The target is a bacterial glycoside hydrolase family 57 N-terminal domain-containing protein, possibly just one domain of it.

Target sequence: MSAPLPAKAEEPASARLYGYTFFHLNLCFSSIEEEQRAQVIARCYWPMLALASEHGIPLGIEASGYTLEEIEKRDPAWIAQMRHLIGLGLVEFIGSGYAQLIGPLVPARVTQANLLHGAQVYQRLIGTQPTLALINEQAYSAGLIPLYREAGYRAVLMDWDN

Starting nanobody, numbered sequentially along the chain: EVKLVESGGGLVQPGGSLRLSCAASGSSRIIYIFGWYRQTPGKQRDLVADINKDGSTLYGDSVKGRFTISRDNTKNTVYLQMNSLKPEDTAVYYCYGAEIGKAAYWGQGTQVTVSS

This is the structural model for those sequences.
Amino acid sequence: MSAPLPAKAEEPASARLYGYTFFHLNLCFSSIEEEQRAQVIARCYWPMLALASEHGIPLGIEASGYTLEEIEKRDPAWIAQMRHLIGLGLVEFIGSGYAQLIGPLVPARVTQANLLHGAQVYQRLIGTQPTLALINEQAYSAGLIPLYREAGYRAVLMDWDN
Amino acid sequence: EVKLVESGGGLVQPGGSLRLSCAASGSSRIIYIFGWYRQTPGKQRDLVADINKDGSTLYGDSVKGRFTISRDNTKNTVYLQMNSLKPEDTAVYYCYGAEIGKAAYWGQGTQVTVSS
């Protein structure tokens, strides 16, 4: 089944394609060894901020509360610079909770606590509660939506192929 | 070792103004992020404002429009102009600085009291 494409027509100047790019930052639940974390911040994470600050390329950044605390311990200037870029509208921060959980595999109260603890870290480190959340991997269930709503999220990103 | 020294705190009436200063010594590099936090007893430190080396600023919601942060990179000094002060601004104000790849530096704090 296919929908017919519209005939070629001159589009008004206001018709546009919008792209959205974000980076998932994960120091804990990846192949990155603990001793390599400072180098990942220096060699990977700082250049991501430079795309926004030096080249004006807007981007999204998603990180768990745990990853943000690991960055804070090692390089708090990065956290502060990200806050500045969020305030300038060059970075949009996307939340996910304190740790990466597979939500359907844990009791609802554990998911709730994880989201609320993550929100506390986000408020402390970036000065705001994100309103967009990433639901990672194959962790989505419709029963999770009220828990995200209670934690202050208004929308979620979901991986289509997860 | 980088040291941060605050000055300019004190007692002021509601609606008044104060200017805080914080000078960094012991570093040949420009502090990448300079800023101010404040703390009331029994509570965590709250961000008041900070400013990066290129002049970009960020303010806490409760002070936006009333406080202005600025810096002088030749003196490695950050300033906080506090206008329209309210009793809820009463706190110890801490200067902080952050260099890339290092833990943050903190001042000893300066008391600001807004009281009639």

Nothing here has been measured in a laboratory: the structures and all effects on binding are computed predictions.

What do Ser56Gln and Gly101Asn do to the starting nanobody, our first baseline? Ser56 in CDR2 hydrogen-bonds to target His84 through side chain and backbone, while the backbone of Gly101 in CDR3 bonds to target Asp75.

The variant is predicted to bind about equally well, so the baseline stays. Gln56 trades the His84 bonds for packing against target Leu88, which may compensate, and Asn101 keeps the backbone bond.

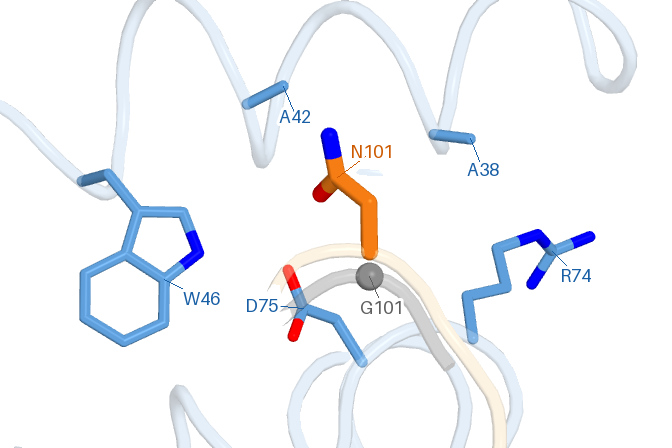
Gly101Asn near target Trp46, Arg74 and Asp75, with the old side chain gray, the new one orange and target residues blue. In every panel, a dashed line is a polar contact in that particular model; the text goes by what most predictions agree on, which may be fewer bonds.

How do Asn52Glu, Lys53Arg and Leu58Gly fare together in CDR2? Asn52 hydrogen-bonds to target Gln81, Lys53 has no lasting contact, and Leu58 rests against target Arg83.

This combination is predicted to bind far worse and is dropped. It cannot be placed reliably on the target. Glycine may remove useful packing and loosen the strand, but the changes cannot be judged separately.

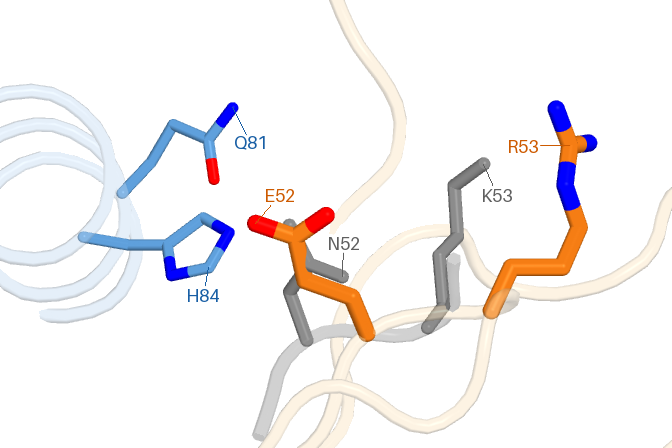
Asn52Glu and Lys53Arg, with target Gln81 and His84.

What follows from Tyr32Met, Asn52Thr and Lys102Ile? Tyr32 in CDR1 lies against target Trp46 and Gln81, Asn52 bonds to that glutamine, and Lys102 in CDR3 grazes target Arg74, Asp75 and Pro76.

Predicted binding is much worse, and the baseline stands. No dependable complex emerges, possibly because two partners of Gln81 change at once.

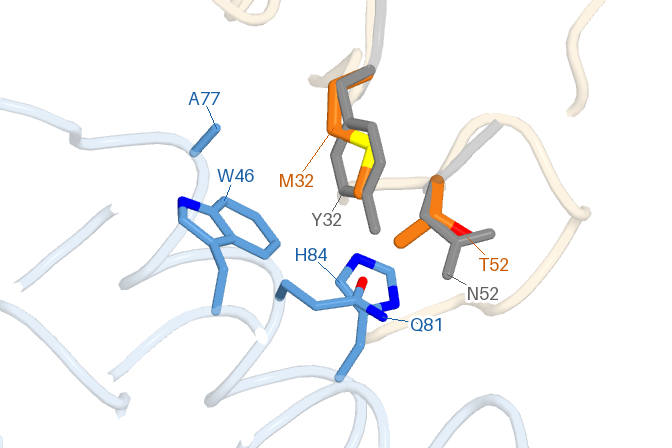
Tyr32Met and Asn52Thr laid onto the baseline pose, with target Trp46, Gln81 and His84.

What about Ser56Ala, Ala98Gly and Lys102Leu? Ser56 bonds to target His84, Ala98 in CDR3 sits against target Ala77, and Lys102 skims the target around Asp75.

The variant is set aside, as it is predicted to bind far worse. Its contacts are uncertain, though losing both a hydrogen-bonding hydroxyl and a packing methyl group could contribute.

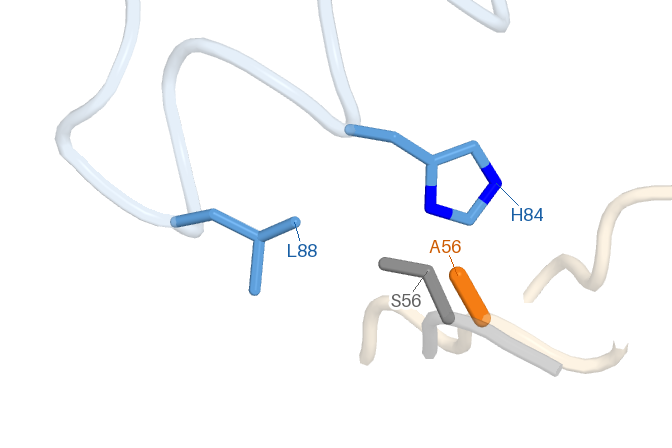
Ser56Ala, with target His84 and Leu88.

How does the nanobody respond to Thr57Leu, Leu58Glu and Lys102Trp? Thr57 in CDR2 brushes target His84, Leu58 leans on target Arg83, and Lys102 lightly meets target Arg74 through Pro76.

It is predicted to bind much worse, and nothing is kept. Glutamate near an arginine might look attractive, but without a trustworthy structure there are no contacts to explain the result.

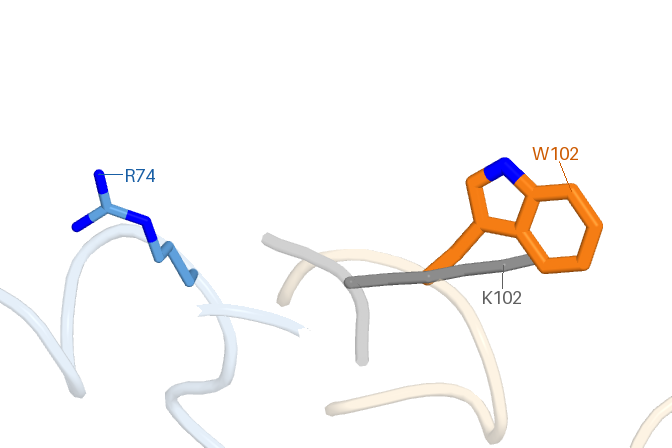
Lys102Trp laid onto the baseline pose, with target Arg74.

What is the effect of Asp50Trp with Ala103Asp? Asp50 in CDR2 forms a salt bridge with target Arg83, and both hydrogen-bonds to and packs against target His84. Ala103 in CDR3 only just reaches target Pro76.

Far worse binding is predicted, so the pair is discarded. The variant finds no convincing position, plausibly because tryptophan removes the negative charge and crowds the space it occupied.

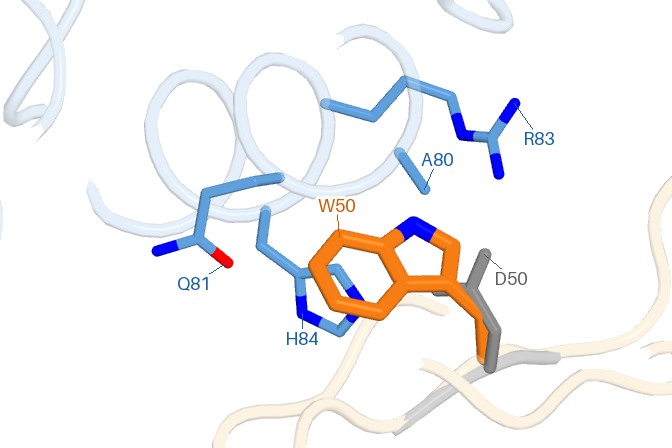
Asp50Trp laid onto the baseline pose, with target Ala80, Gln81, Arg83 and His84.

Where do Asp50Ala, Ser56Thr and Ile100Leu lead? Asp50 pairs with target Arg83, Ser56 bonds to target His84, and Ile100 in CDR3 lies against target Trp46.

This variant too is predicted to bind far worse than the baseline, and its placement is unresolved. Alanine adds no bulk, which makes the missing salt bridge a suspect, although the two conservative changes may also matter.

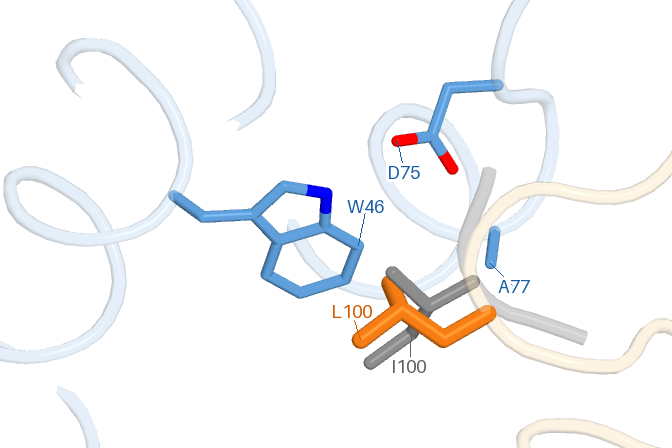
Ile100Leu laid onto the baseline pose, with target Trp46, Asp75 and Ala77.

What happens with Asn52Gly and Tyr96Met? Asn52 hydrogen-bonds to target Gln81, while Tyr96, at the base of CDR3, has no consistent contact in this baseline.

The pair is predicted to bind much worse and is left behind. No clear binding arrangement appears. A more flexible CDR2, or less support beneath CDR3, could be responsible.

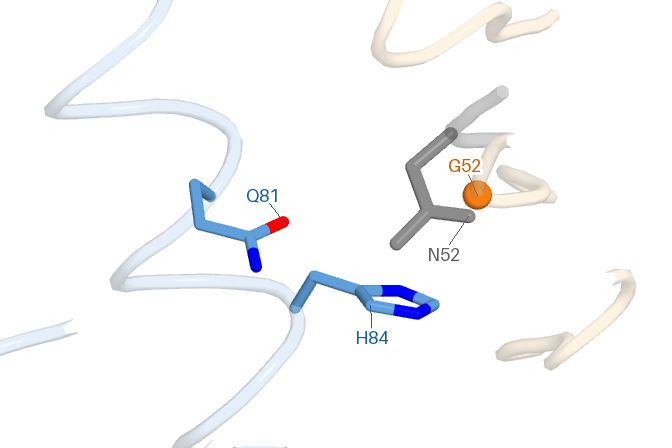
Asn52Gly, with target Gln81 and His84.

How do Asp50Met, Ser56Val and Ile100Tyr compare with the baseline? Asp50 and Ser56 share target His84, Asp50 also pairs with target Arg83, and Ile100 touches target Trp46.

Binding is predicted to be far worse, with no reliable complex, so the baseline holds. Neither methionine nor valine can reproduce the polar side-chain bonds, which may account for part of the loss.

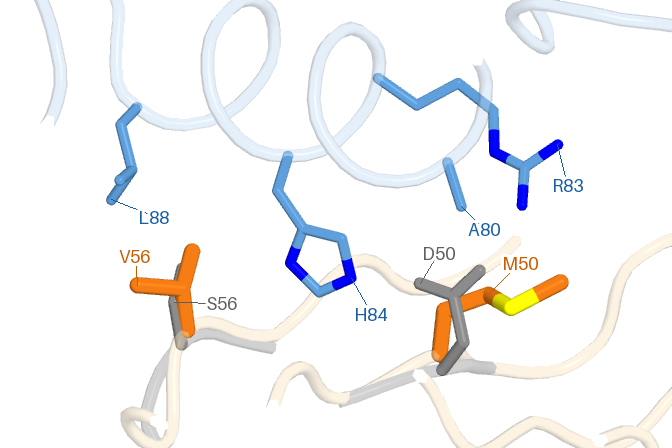
Asp50Met and Ser56Val laid onto the baseline pose, with target Arg83, His84 and Leu88.

What comes of Ile33His, Asp50Arg and Lys102Glu? Ile33 in CDR1 covers target Ala77 and Ala80, Asp50 makes its salt bridge to target Arg83, and Lys102 grazes the target near Asp75.

Predicted to bind much worse, this variant is also dropped. Its contacts cannot be assigned, but Arg50 would probably repel Arg83, and a polar histidine may suit the alanine patch poorly.

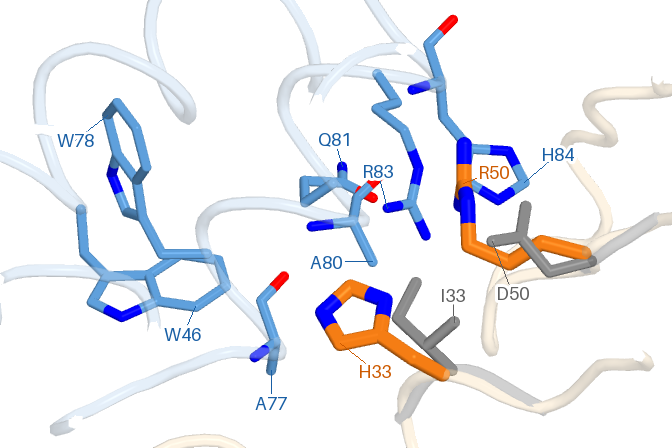
Asp50Arg and Ile33His laid onto the baseline pose, with target Ala77, Ala80, Arg83 and His84.

What do Tyr32Lys and Leu58Ile bring? Tyr32 rests on target Trp46 and Gln81, and Leu58 on target Arg83.

Predicted binding is essentially unchanged, and the baseline is retained. Lys32 makes only glancing contact, while Ile58 packs against both Arg83 and target His84. The binder's framework Tyr37 gains packing and a hydrogen bond to the backbone of target Arg124. These gains may offset the lost aromatic ring.

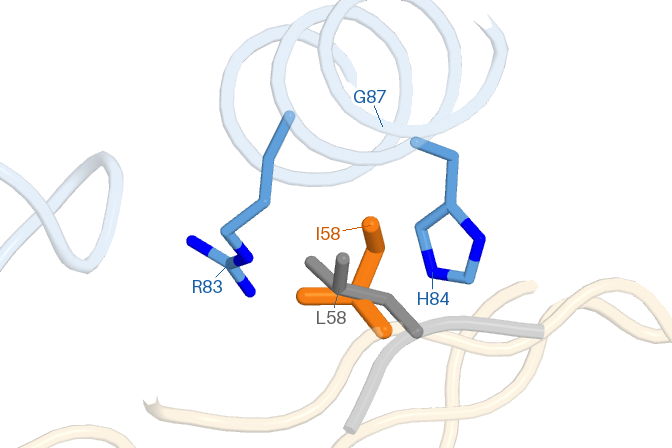
Leu58Ile, with target Arg83, His84 and Gly87.

How does CDR3 take Ile100Val and Gly101Pro? Ile100 contacts target Trp46, and the Gly101 backbone bonds to target Asp75.

The variant is predicted to bind far worse and is not kept. It has no settled position on the target. Proline, unlike the asparagine tolerated here earlier, lacks a backbone NH and restricts the loop, so it may break the Asp75 bond.

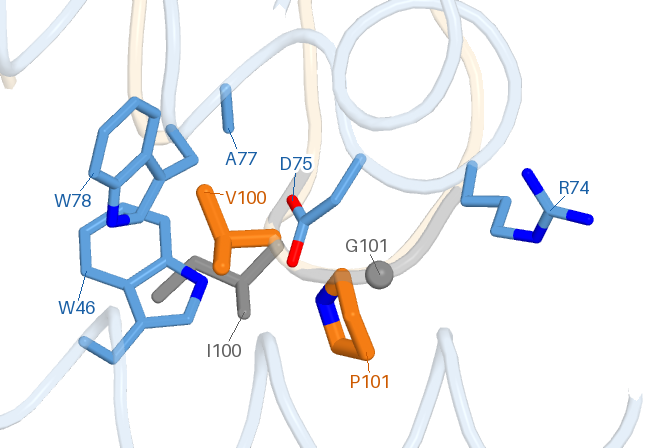
Ile100Val and Gly101Pro laid onto the baseline pose, with target Trp46, Arg74 and Asp75.

What results from Ile33Val, Leu58Arg and Ile100Arg? Ile33 sits on target Ala77 and Ala80, Leu58 on target Arg83, and Ile100 on target Trp46.

This variant is predicted to bind far better and becomes the baseline. Val33 keeps Ala80, and the binder's Tyr32 picks up Ala77. Arg58 hydrogen-bonds to the backbone of target Arg124 and packs against Arg83 despite their like charges. Arg100 lies against Trp46, where a cation can interact favorably with the aromatic ring. The new interactions apparently outweigh the loss of hydrogen bonds from binder Asn52 to target Gln81, and from Asp50 and the Ser56 backbone to target His84. No single change can be credited.

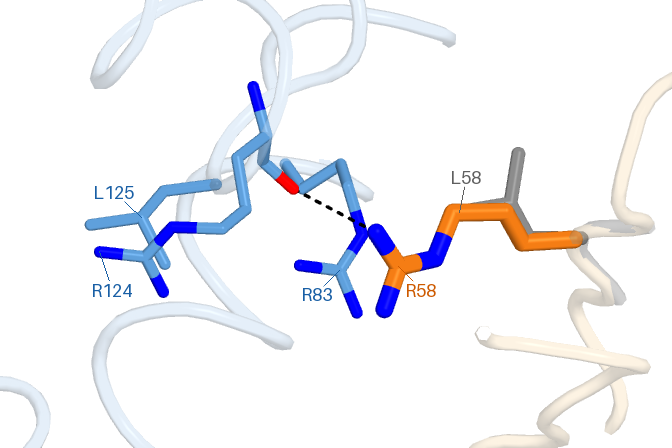
Leu58Arg, with the old binder laid onto the new pose, near target Arg83, Arg124 and Leu125.

What do Asn52Leu and Arg58Ala do on this baseline? Asn52 now only brushes target Ala80, Gln81 and His84, while Arg58 bonds to target Arg124 and sits close to the positive target Arg83.

Better binding is predicted, and both changes carry forward. Leu52 and Ala58 each pack against His84. In the binder, Asp50 regains its His84 bond, Val33 reaches target Ala77 and framework Leu47 meets Arg83, though Tyr32 loses its packing against Gln81. Relief of charge repulsion and added nonpolar contact are both plausible reasons.

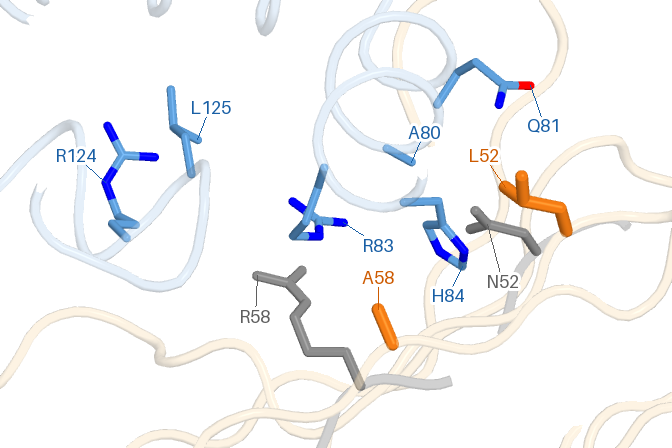
Arg58Ala and Asn52Leu, with target Gln81, Arg83, His84 and Arg124.

How do Tyr32His and Ser56Ala fare? In the current baseline, Tyr32 lies against target Trp46 and Ala77 and hydrogen-bonds to target Gln81. Ser56 again bonds to target His84 through both backbone and side chain.

The pair is predicted to bind worse, so the baseline remains. His32 keeps the Gln81 bond but not the packing, Ala56 scarcely reaches His84, and binder Tyr96 loses a hydrogen bond it now makes in the baseline to target Arg83. The smaller ring may cover Trp46 less well, though either change could be responsible.

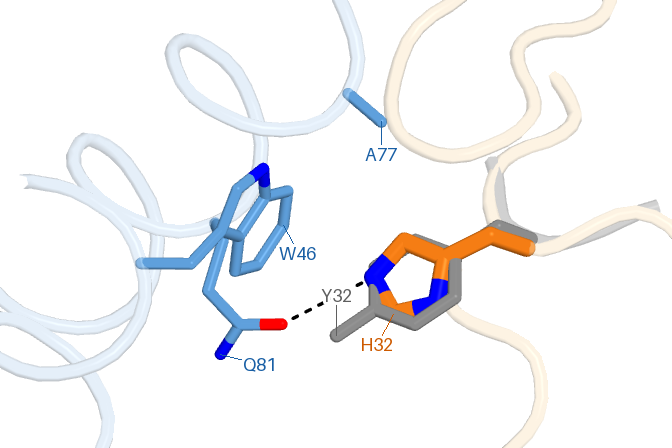
Tyr32His, with target Trp46, Ala77 and Gln81.

What about Ser28Ile, Ser56Gly and Ala103Pro? Ser28 in CDR1 has no regular target contact, Ser56 bonds to target His84, and Ala103 skims target Lys73, Arg74 and Pro76.

The variant is predicted to bind better, and all three changes are kept. Ile28 still lacks a steady partner, and Gly56 and Pro103 touch the target only lightly. The binder's Asp50 bond and Ala58 packing with His84 disappear, while its Tyr37 gains hydrogen bonds to target Arg83 and the backbone of target Arg124, along with packing against Arg124. The changed residues' own contacts do not explain the gain; proline and glycine may favor loop shapes that seat the framework better.

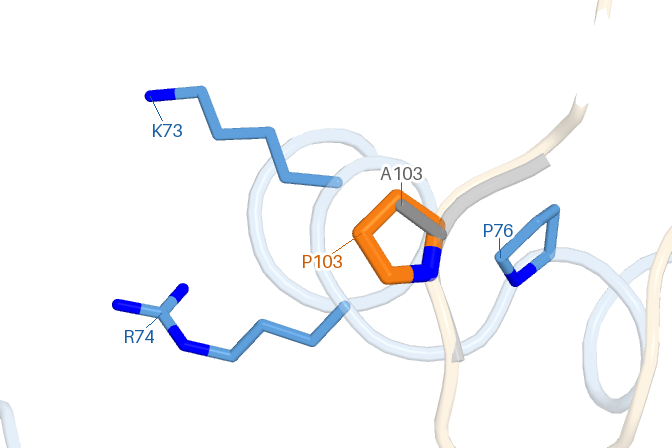
Ala103Pro, with target Lys73, Arg74 and Pro76.

This variant is the best overall. It carries Ser28Ile, Ile33Val, Asn52Leu, Ser56Gly, Leu58Ala, Ile100Arg and Ala103Pro, has a confidently modelled interface, and is predicted to bind far better than the starting nanobody.

Final sequence: EVKLVESGGGLVQPGGSLRLSCAASGSIRIIYVFGWYRQTPGKQRDLVADILKDGGTAYGDSVKGRFTISRDNTKNTVYLQMNSLKPEDTAVYYCYGAERGKPAYWGQGTQVTVSS

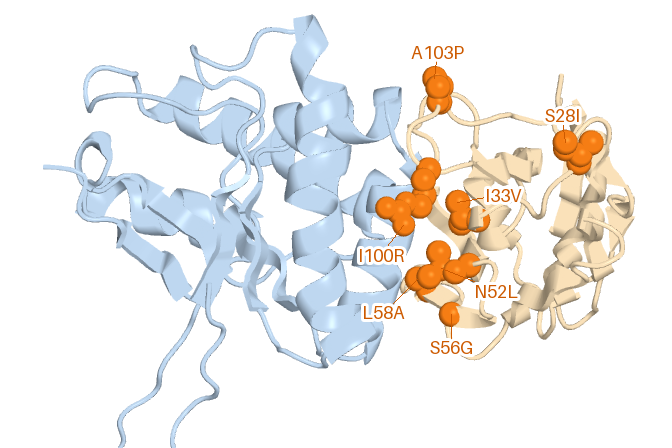
The whole final complex, with the target pale blue, the binder pale orange and side chains that differ from the start as orange spheres.

The predictions favor a binder that surrounds target Arg83 with complementary partners: Asp50 for a salt bridge, Tyr37 and Tyr96 for hydrogen bonds, and Leu47 and Ala58 for packing. Nonpolar side chains suit the neighboring helix surface, with Val33 on target Ala77 and Ala80, Leu52 on target Ala80, Gln81 and His84, and Ala98 on target Pro76. Target Trp46 is met by an aromatic Tyr32 and a long, cationic Arg100. The backbone of binder Gly101 and Lys102 bonds to target Asp75 and Arg74. The framework extends the interface, with Tyr37 and Gln44 on target Arg124, Gln44 also bonding to target Gln120, and Asp61 to target Gly127 and Thr128.

The predictions disfavor replacing binder Asp50 or Lys102, placing proline at 101, or using glycine or glutamate at 52 or 58, whereas the hydrogen bonds of Ser56 appear dispensable. Every change comes in combination with others, so each preference remains an inference.